Client: The target is an integrase DNA-binding domain-containing protein from Alcanivorax.

Target sequence: MALTSADVRNAEPLKKDYKLRDDKGLYLLVEANGNRTWKFSYRFDGRSKVITLGPCPEVTLAFARQLRDEARELIADGTDPLTRCEKREVFSPSVETFEAVARD

Starting nanobody: EVQLVESGGGLVQPGGSLTLSCAASGFTVSNVWMAWYRQAPGKKRELVAGIGVSGRTDYMDSVKGRFTISRDNAKNSVYLQMNSLRAEDTAVYYCARFAPDPELGSLTTHWGQGTLVTVSS

A model of the two together, with the target as the first chain:
Amino acid sequence: MALTSADVRNAEPLKKDYKLRDDKGLYLLVEANGNRTWKFSYRFDGRSKVITLGPCPEVTLAFARQLRDEARELIADGTDPLTRCEKREVFSPSVETFEAVARD
Amino acid sequence: EVQLVESGGGLVQPGGSLTLSCAASGFTVSNVWMAWYRQAPGKKRELVAGIGVSGRTDYMDSVKGRFTISRDNAKNSVYLQMNSLRAEDTAVYYCARFAPDPELGSLTTHWGQGTLVTVSS
């Protein structure tokens, strides 16, 4: 069940931490101490991972969804959104990628 | 060291235009999520526009059709073109970088110093 902007705005701290789930692995963690944080839960290389996307309300629902969607595109391309070093590229016989990185 | 330097702010009349620039160093702007935020006096900082690694853009509702975020990879810079400016657009505008930090398991945000935009007759 996808969140609305009202759901996010009305999410108040309770005695225990709780999650408000959006879609496709995105959720808002509402901590008892008042912190509210966007999280994205995903799988990569057979492992479950969670990345913190940023604080609410500085990161809006719309922006969190954009970050989620782009992270999902990286995962589909074989790249862990948390680390560049785990990217799994389609093999290329050219070495120009290495040279392009060195020029940066 | 990651650095973000905003420029291009100033005084402009309602209906006018400004282009804000964010010159980046210590990283490549096309490899991370970049955004413009603004903070008006007495208000919380709010997202204005974002540009993703893929080049996909997003805007707050009140600026759609008036503001355009873009980047120039050759200059390692991000821009905010602001047209049809209104008094409510008056704020300090900040360039922001959101990048993965594997040690923290999070996106880390780096902010520039900000550039003041004043829209007044």

Consultant: All structures and binding effects discussed here are computed predictions, not measurements.

Client: Numbering each chain sequentially, how do you rate the binder substitution D58L?

Consultant: Most likely highly beneficial, and it becomes the baseline. In CDR2, Asp58 only grazes the target's helical residues Ala62, Phe63 and Gln66, whereas leucine packs against the latter two. This partly hydrophobic patch probably suits a nonpolar side chain better than a charged one.

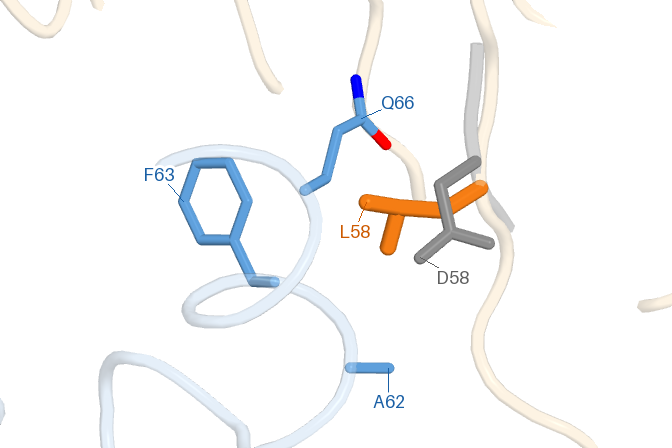
D58L, with the old side chain gray, the new one orange, and target Ala62, Phe63 and Gln66 blue. Each close-up shows one of several predicted models, with close polar atoms joined by dashes; the text follows the consensus of the predictions, so the two can differ.

Client: What is the expected outcome of G52H relative to the baseline?

Consultant: Binding is likely much impaired. Gly52 in CDR2 lightly touches target Gln66 and Glu70. The histidine candidate has no reliable pose, so I can only infer that a ring lacks room there.

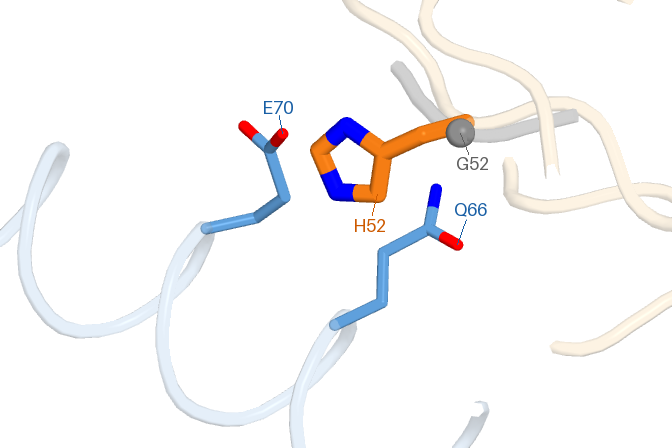
G52H beside target Gln66 and Glu70.

Client: Does N31V give the target a stronger partner?

Consultant: No, a roughly equivalent one is predicted, so Asn31 stays. This CDR1 residue has a backbone hydrogen bond to target Arg84, while valine makes no lasting contact. That bond appears dispensable.

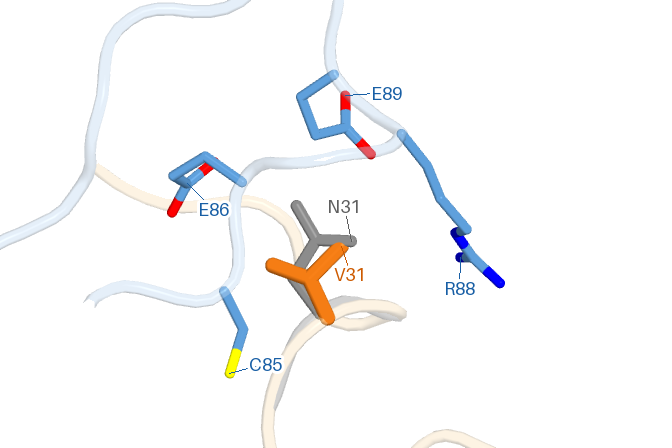
N31V near target Cys85, Glu86 and Arg88, with the old binder overlaid on the new pose.

Client: Is P102D beneficial, detrimental or neutral?

Consultant: Detrimental, by prediction. Either residue in this CDR3 position rests against target Thr83. Elsewhere, binder Leu58 gains contact with target Ala62 and binder Asn31 loses its bond to Arg84. These contacts hardly explain the decline; proline's rigidity may help shape the loop.

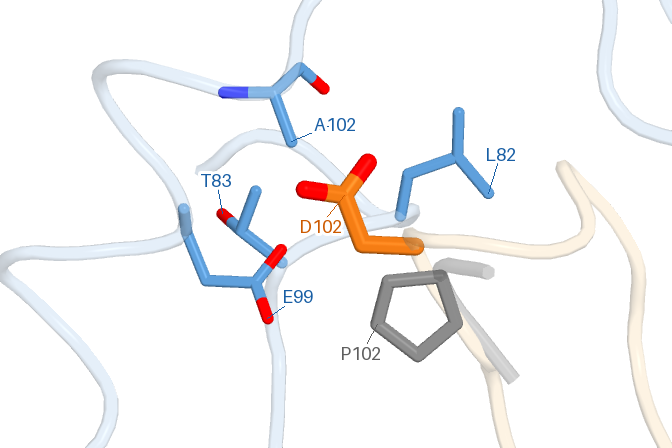
P102D beside target Leu82 and Thr83.

Client: Is the L58F candidate a better binder than the baseline?

Consultant: No, it is predicted to be far poorer. Phenylalanine touches target Ala62 and Gln66 but gives up leucine's contact with Phe63. The pose shifts, and binder Tyr37 stops packing against target Glu58. Shape seems to matter here as well as hydrophobicity.

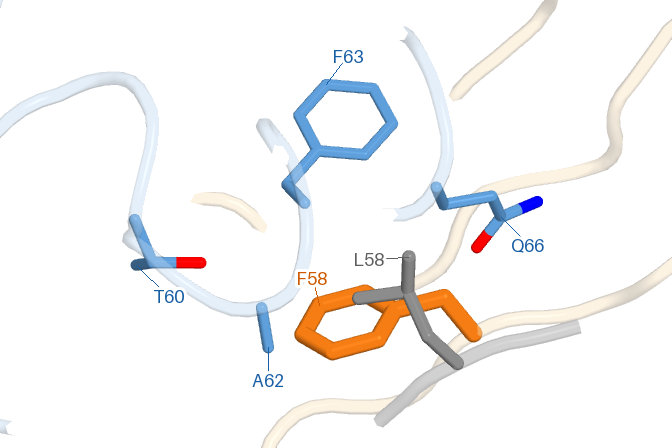
L58F among target Thr60, Ala62, Phe63 and Gln66.

Client: Does P100W reduce affinity for the target?

Consultant: Yes, predicted affinity falls sharply. Pro100 in CDR3 sits against the target's loop residues Leu82 and Arg84. Tryptophan meets target Ile51 instead, the binder moves, and its Pro102 leaves target Thr83. The substitution may disturb a loop shape that proline supports.

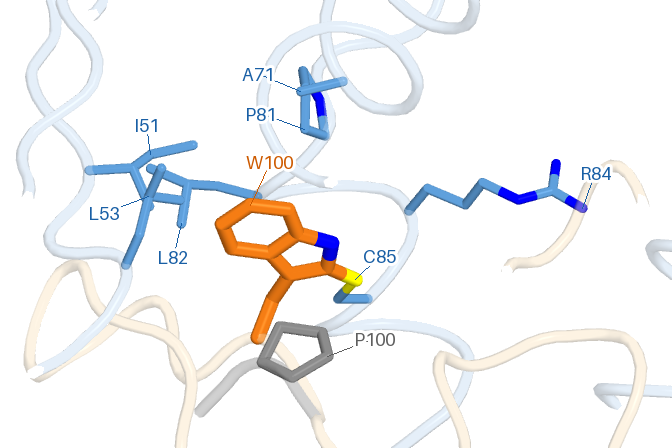
P100W with target Ile51, Leu82 and Arg84.

Client: How would you rate P100N?

Consultant: Very harmful, most likely. No dependable pose emerges to show what replaces proline's packing. Since the much smaller asparagine also fares badly, losing proline probably matters beyond any crowding by tryptophan.

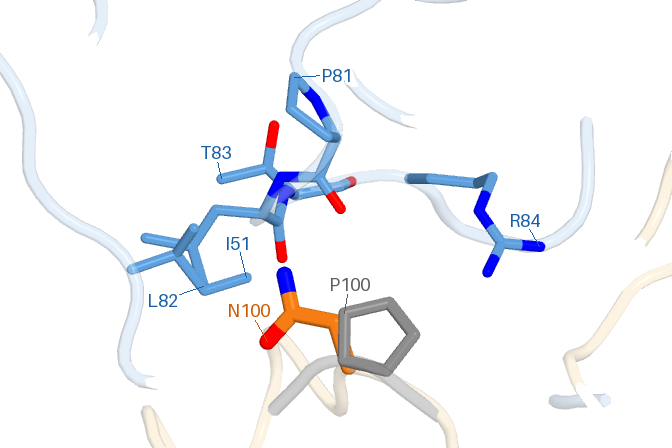
P100N overlaid on the earlier design's pose, near target Leu82, Thr83 and Arg84.

Client: What should I expect from L107R against the baseline?

Consultant: Likely a large loss of binding. Leu107 in CDR3 forms a backbone-to-backbone hydrogen bond with Thr52 on a target strand and nestles against target Leu53 and Leu67. The arginine candidate cannot be placed with confidence, plausibly because burying a charge among those leucines is costly.

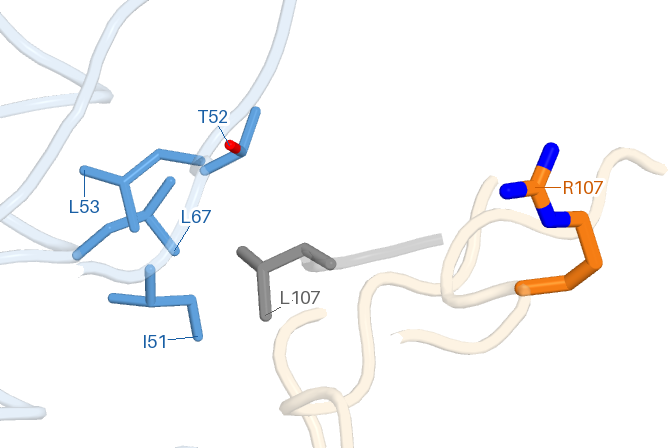
L107R overlaid on the earlier design's pose, with target Ile51, Thr52, Leu53 and Leu67.

Client: Does V53K make a stronger partner for the target?

Consultant: Yes, a stronger one is predicted, and it joins D58L in the baseline. This CDR2 position keeps its backbone hydrogen bond to target Glu70. Elsewhere, binder Asp101 gains a salt bridge to target Arg84, and binder Leu58 and Pro100 pick up target Ala62 and Cys85, respectively. The binder's Asn31 bond to Arg84 and Pro102 contact with Thr83 disappear. Lysine adds no contact itself, so the benefit may be indirect.

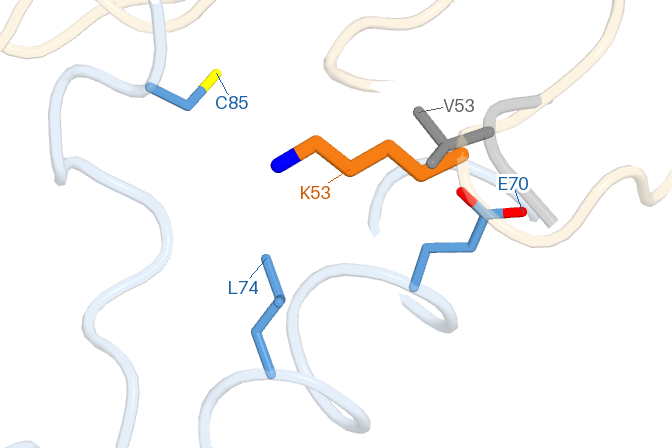
V53K near target Glu70, Leu74 and Cys85.

Client: Which label fits K53L: beneficial, detrimental or neutral?

Consultant: Beneficial in the predictions, so leucine replaces lysine in the baseline. It retains the backbone bond to target Glu70 and adds packing against Leu74 and Arg84, a plausible source of the gain. As the pose shifts, the binder's Asn31 bond and Pro102 contact with Thr83 return, while its Pro100 leaves Cys85 and its Asp101 and Pro102 leave Arg84.

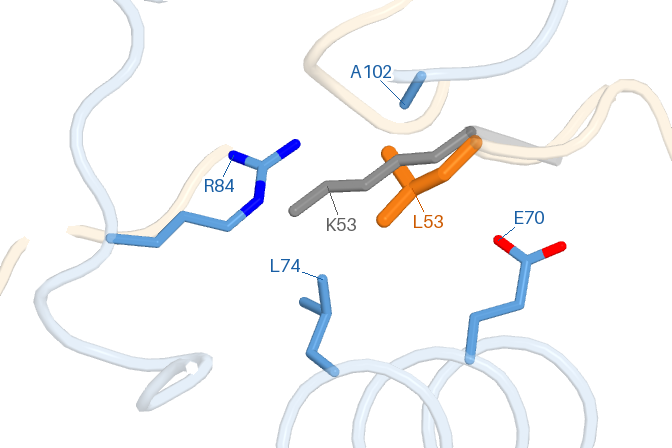
K53L with target Glu70, Leu74 and Arg84, the old binder overlaid on the new pose.

Client: Does the G105Y candidate bind better than the baseline?

Consultant: No, they are predicted to be on par, and glycine stays. Both residues bond backbone to backbone with target Thr52. Tyrosine also reaches target Leu82 in a shifted pose, but this CDR3 position seems to contribute mainly through its backbone.

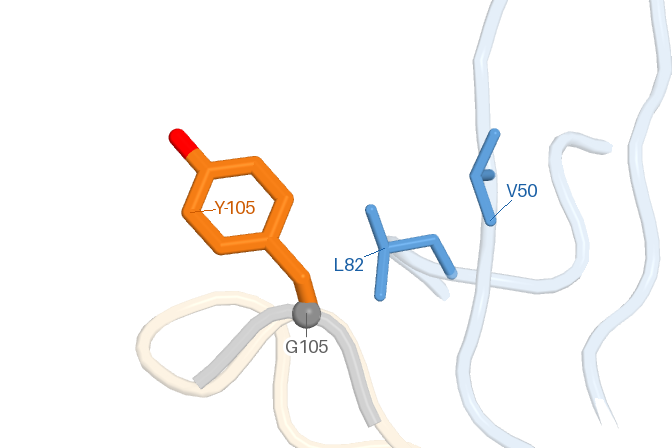
G105Y beside target Val50 and Leu82.

Client: Does N31D lower affinity?

Consultant: No, expected affinity is about the same, so the baseline stands. Aspartate keeps the backbone bond to target Arg84 and adds a salt bridge to it. The pose shifts, bringing binder Pro100 against target Cys85 and Pro102 against Leu82. The cost of stripping water from the charges may offset their attraction.

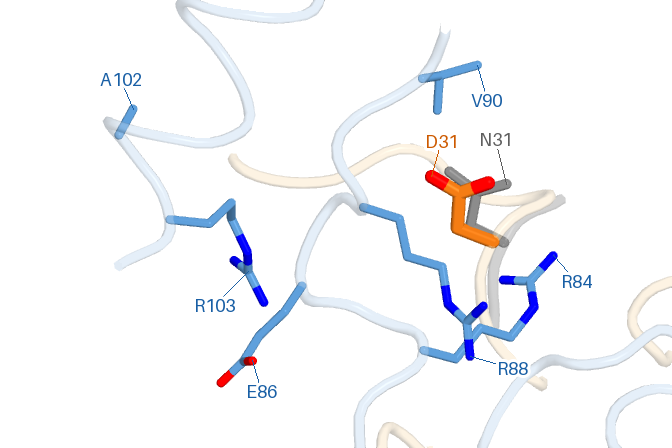
N31D near target Arg84, Glu86 and Arg88.

Client: How does W33L rate as a substitution?

Consultant: Most likely very harmful. Trp33 in CDR1 lies against target Leu67 and Glu70 and hydrogen-bonds to the latter. Leucine touches target Phe63, Gln66 and Leu67, but its side chain cannot donate that bond. The binder shifts, and its framework residues Arg45 and Trp111 lose target Glu58. Tryptophan's broad ring and polar NH probably both count.

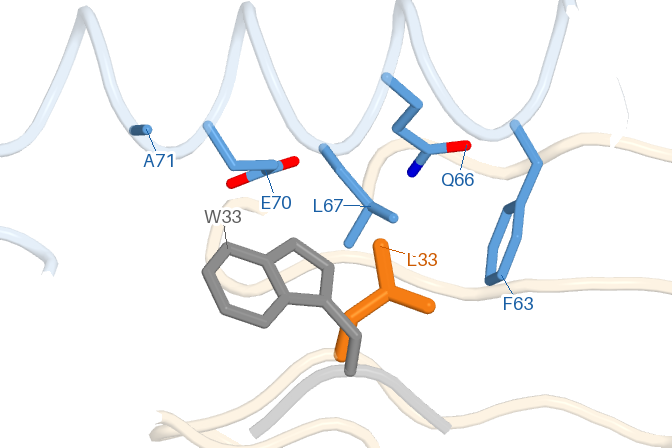
W33L among target Phe63, Gln66, Leu67 and Glu70.

Client: What binding outcome is expected for S54N?

Consultant: Likely comparable to the baseline, which keeps serine. Ser54 in CDR2 hydrogen-bonds to target Glu70, and asparagine bonds to Glu73 instead. The pose moves and binder Pro102 meets target Leu82. Swapping one acidic partner for another looks like an even trade.

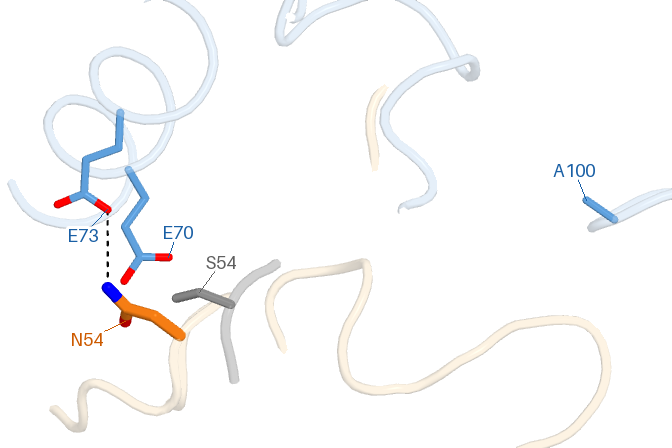
S54N beside target Glu70 and Glu73.

Client: Is the V32E candidate the better binder?

Consultant: No, the predictions put it level with the baseline, so valine remains. Both residues at this CDR1 position merely brush target Arg84, which may be why the charge matters little. Binder Pro102 gains contact with target Leu82 in a shifted pose, without evident benefit.

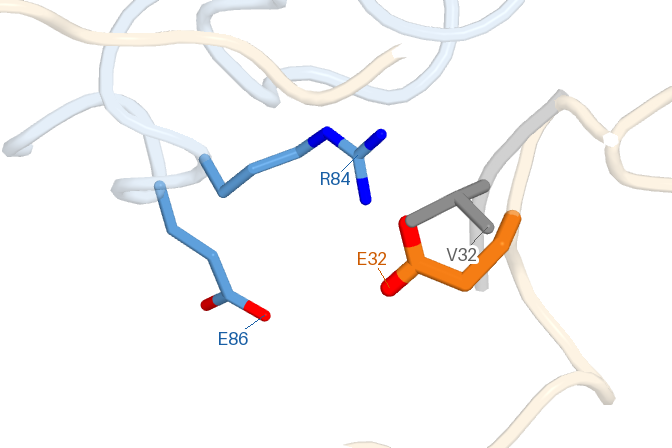
V32E near target Arg84 and Glu86.

Client: Does N31I reduce affinity?

Consultant: No, computed affinity is essentially unchanged, and asparagine stays. Isoleucine preserves the backbone bond to target Arg84, while a shift brings binder Pro100 onto target Cys85 and Pro102 onto Leu82. With valine and aspartate also neutral, position 31 appears tolerant.

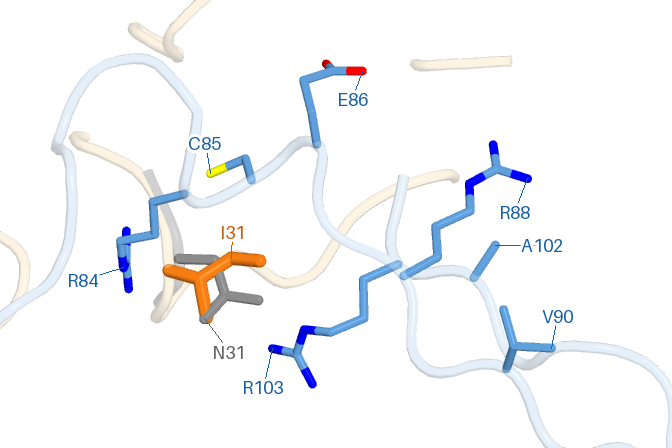
N31I near target Arg84, Cys85 and Glu86.

Client: Which candidate ranks best overall, and what does this target want from a binder?

Consultant: The one carrying D58L and V53L, which is predicted to bind far better than the start and has a confidently modelled interface.

Its sequence: EVQLVESGGGLVQPGGSLTLSCAASGFTVSNVWMAWYRQAPGKKRELVAGIGLSGRTLYMDSVKGRFTISRDNAKNSVYLQMNSLRAEDTAVYYCARFAPDPELGSLTTHWGQGTLVTVSS

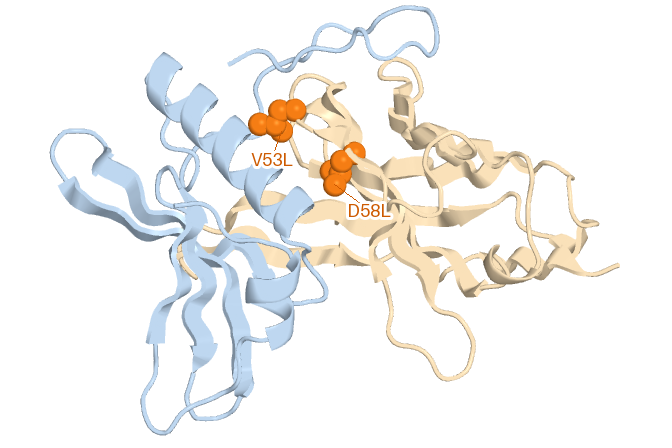
The whole final complex, with the target pale blue, the binder pale orange, and the D58L and V53L side chains as orange spheres.

The predictions favor leucines at binder positions 58 and 53, along the target's helical face from Ala62 to Leu74. On that face, binder Trp33 supplies a large ring and a hydrogen bond, while binder Ser54 and Arg56 offer polar and positive partners for the acidic Glu70 and Glu73 patch.

In CDR3, they favor prolines at 100 and 102 against the target's Leu82 and Thr83 loop, a hydrophobic Leu107, and backbone bonds from 105 and 107 to target Thr52. Binder Tyr37, Arg45 and Trp111 meet target Glu58, and binder Leu47 and Phe98 cover target Phe63, though no candidate varies these.

They disfavor histidine at binder position 52, aspartate or phenylalanine at 58, arginine at 107, leucine at 33, and the tested replacements for either proline. Extra contacts from positions 31 and 105 bring no clear predicted gain.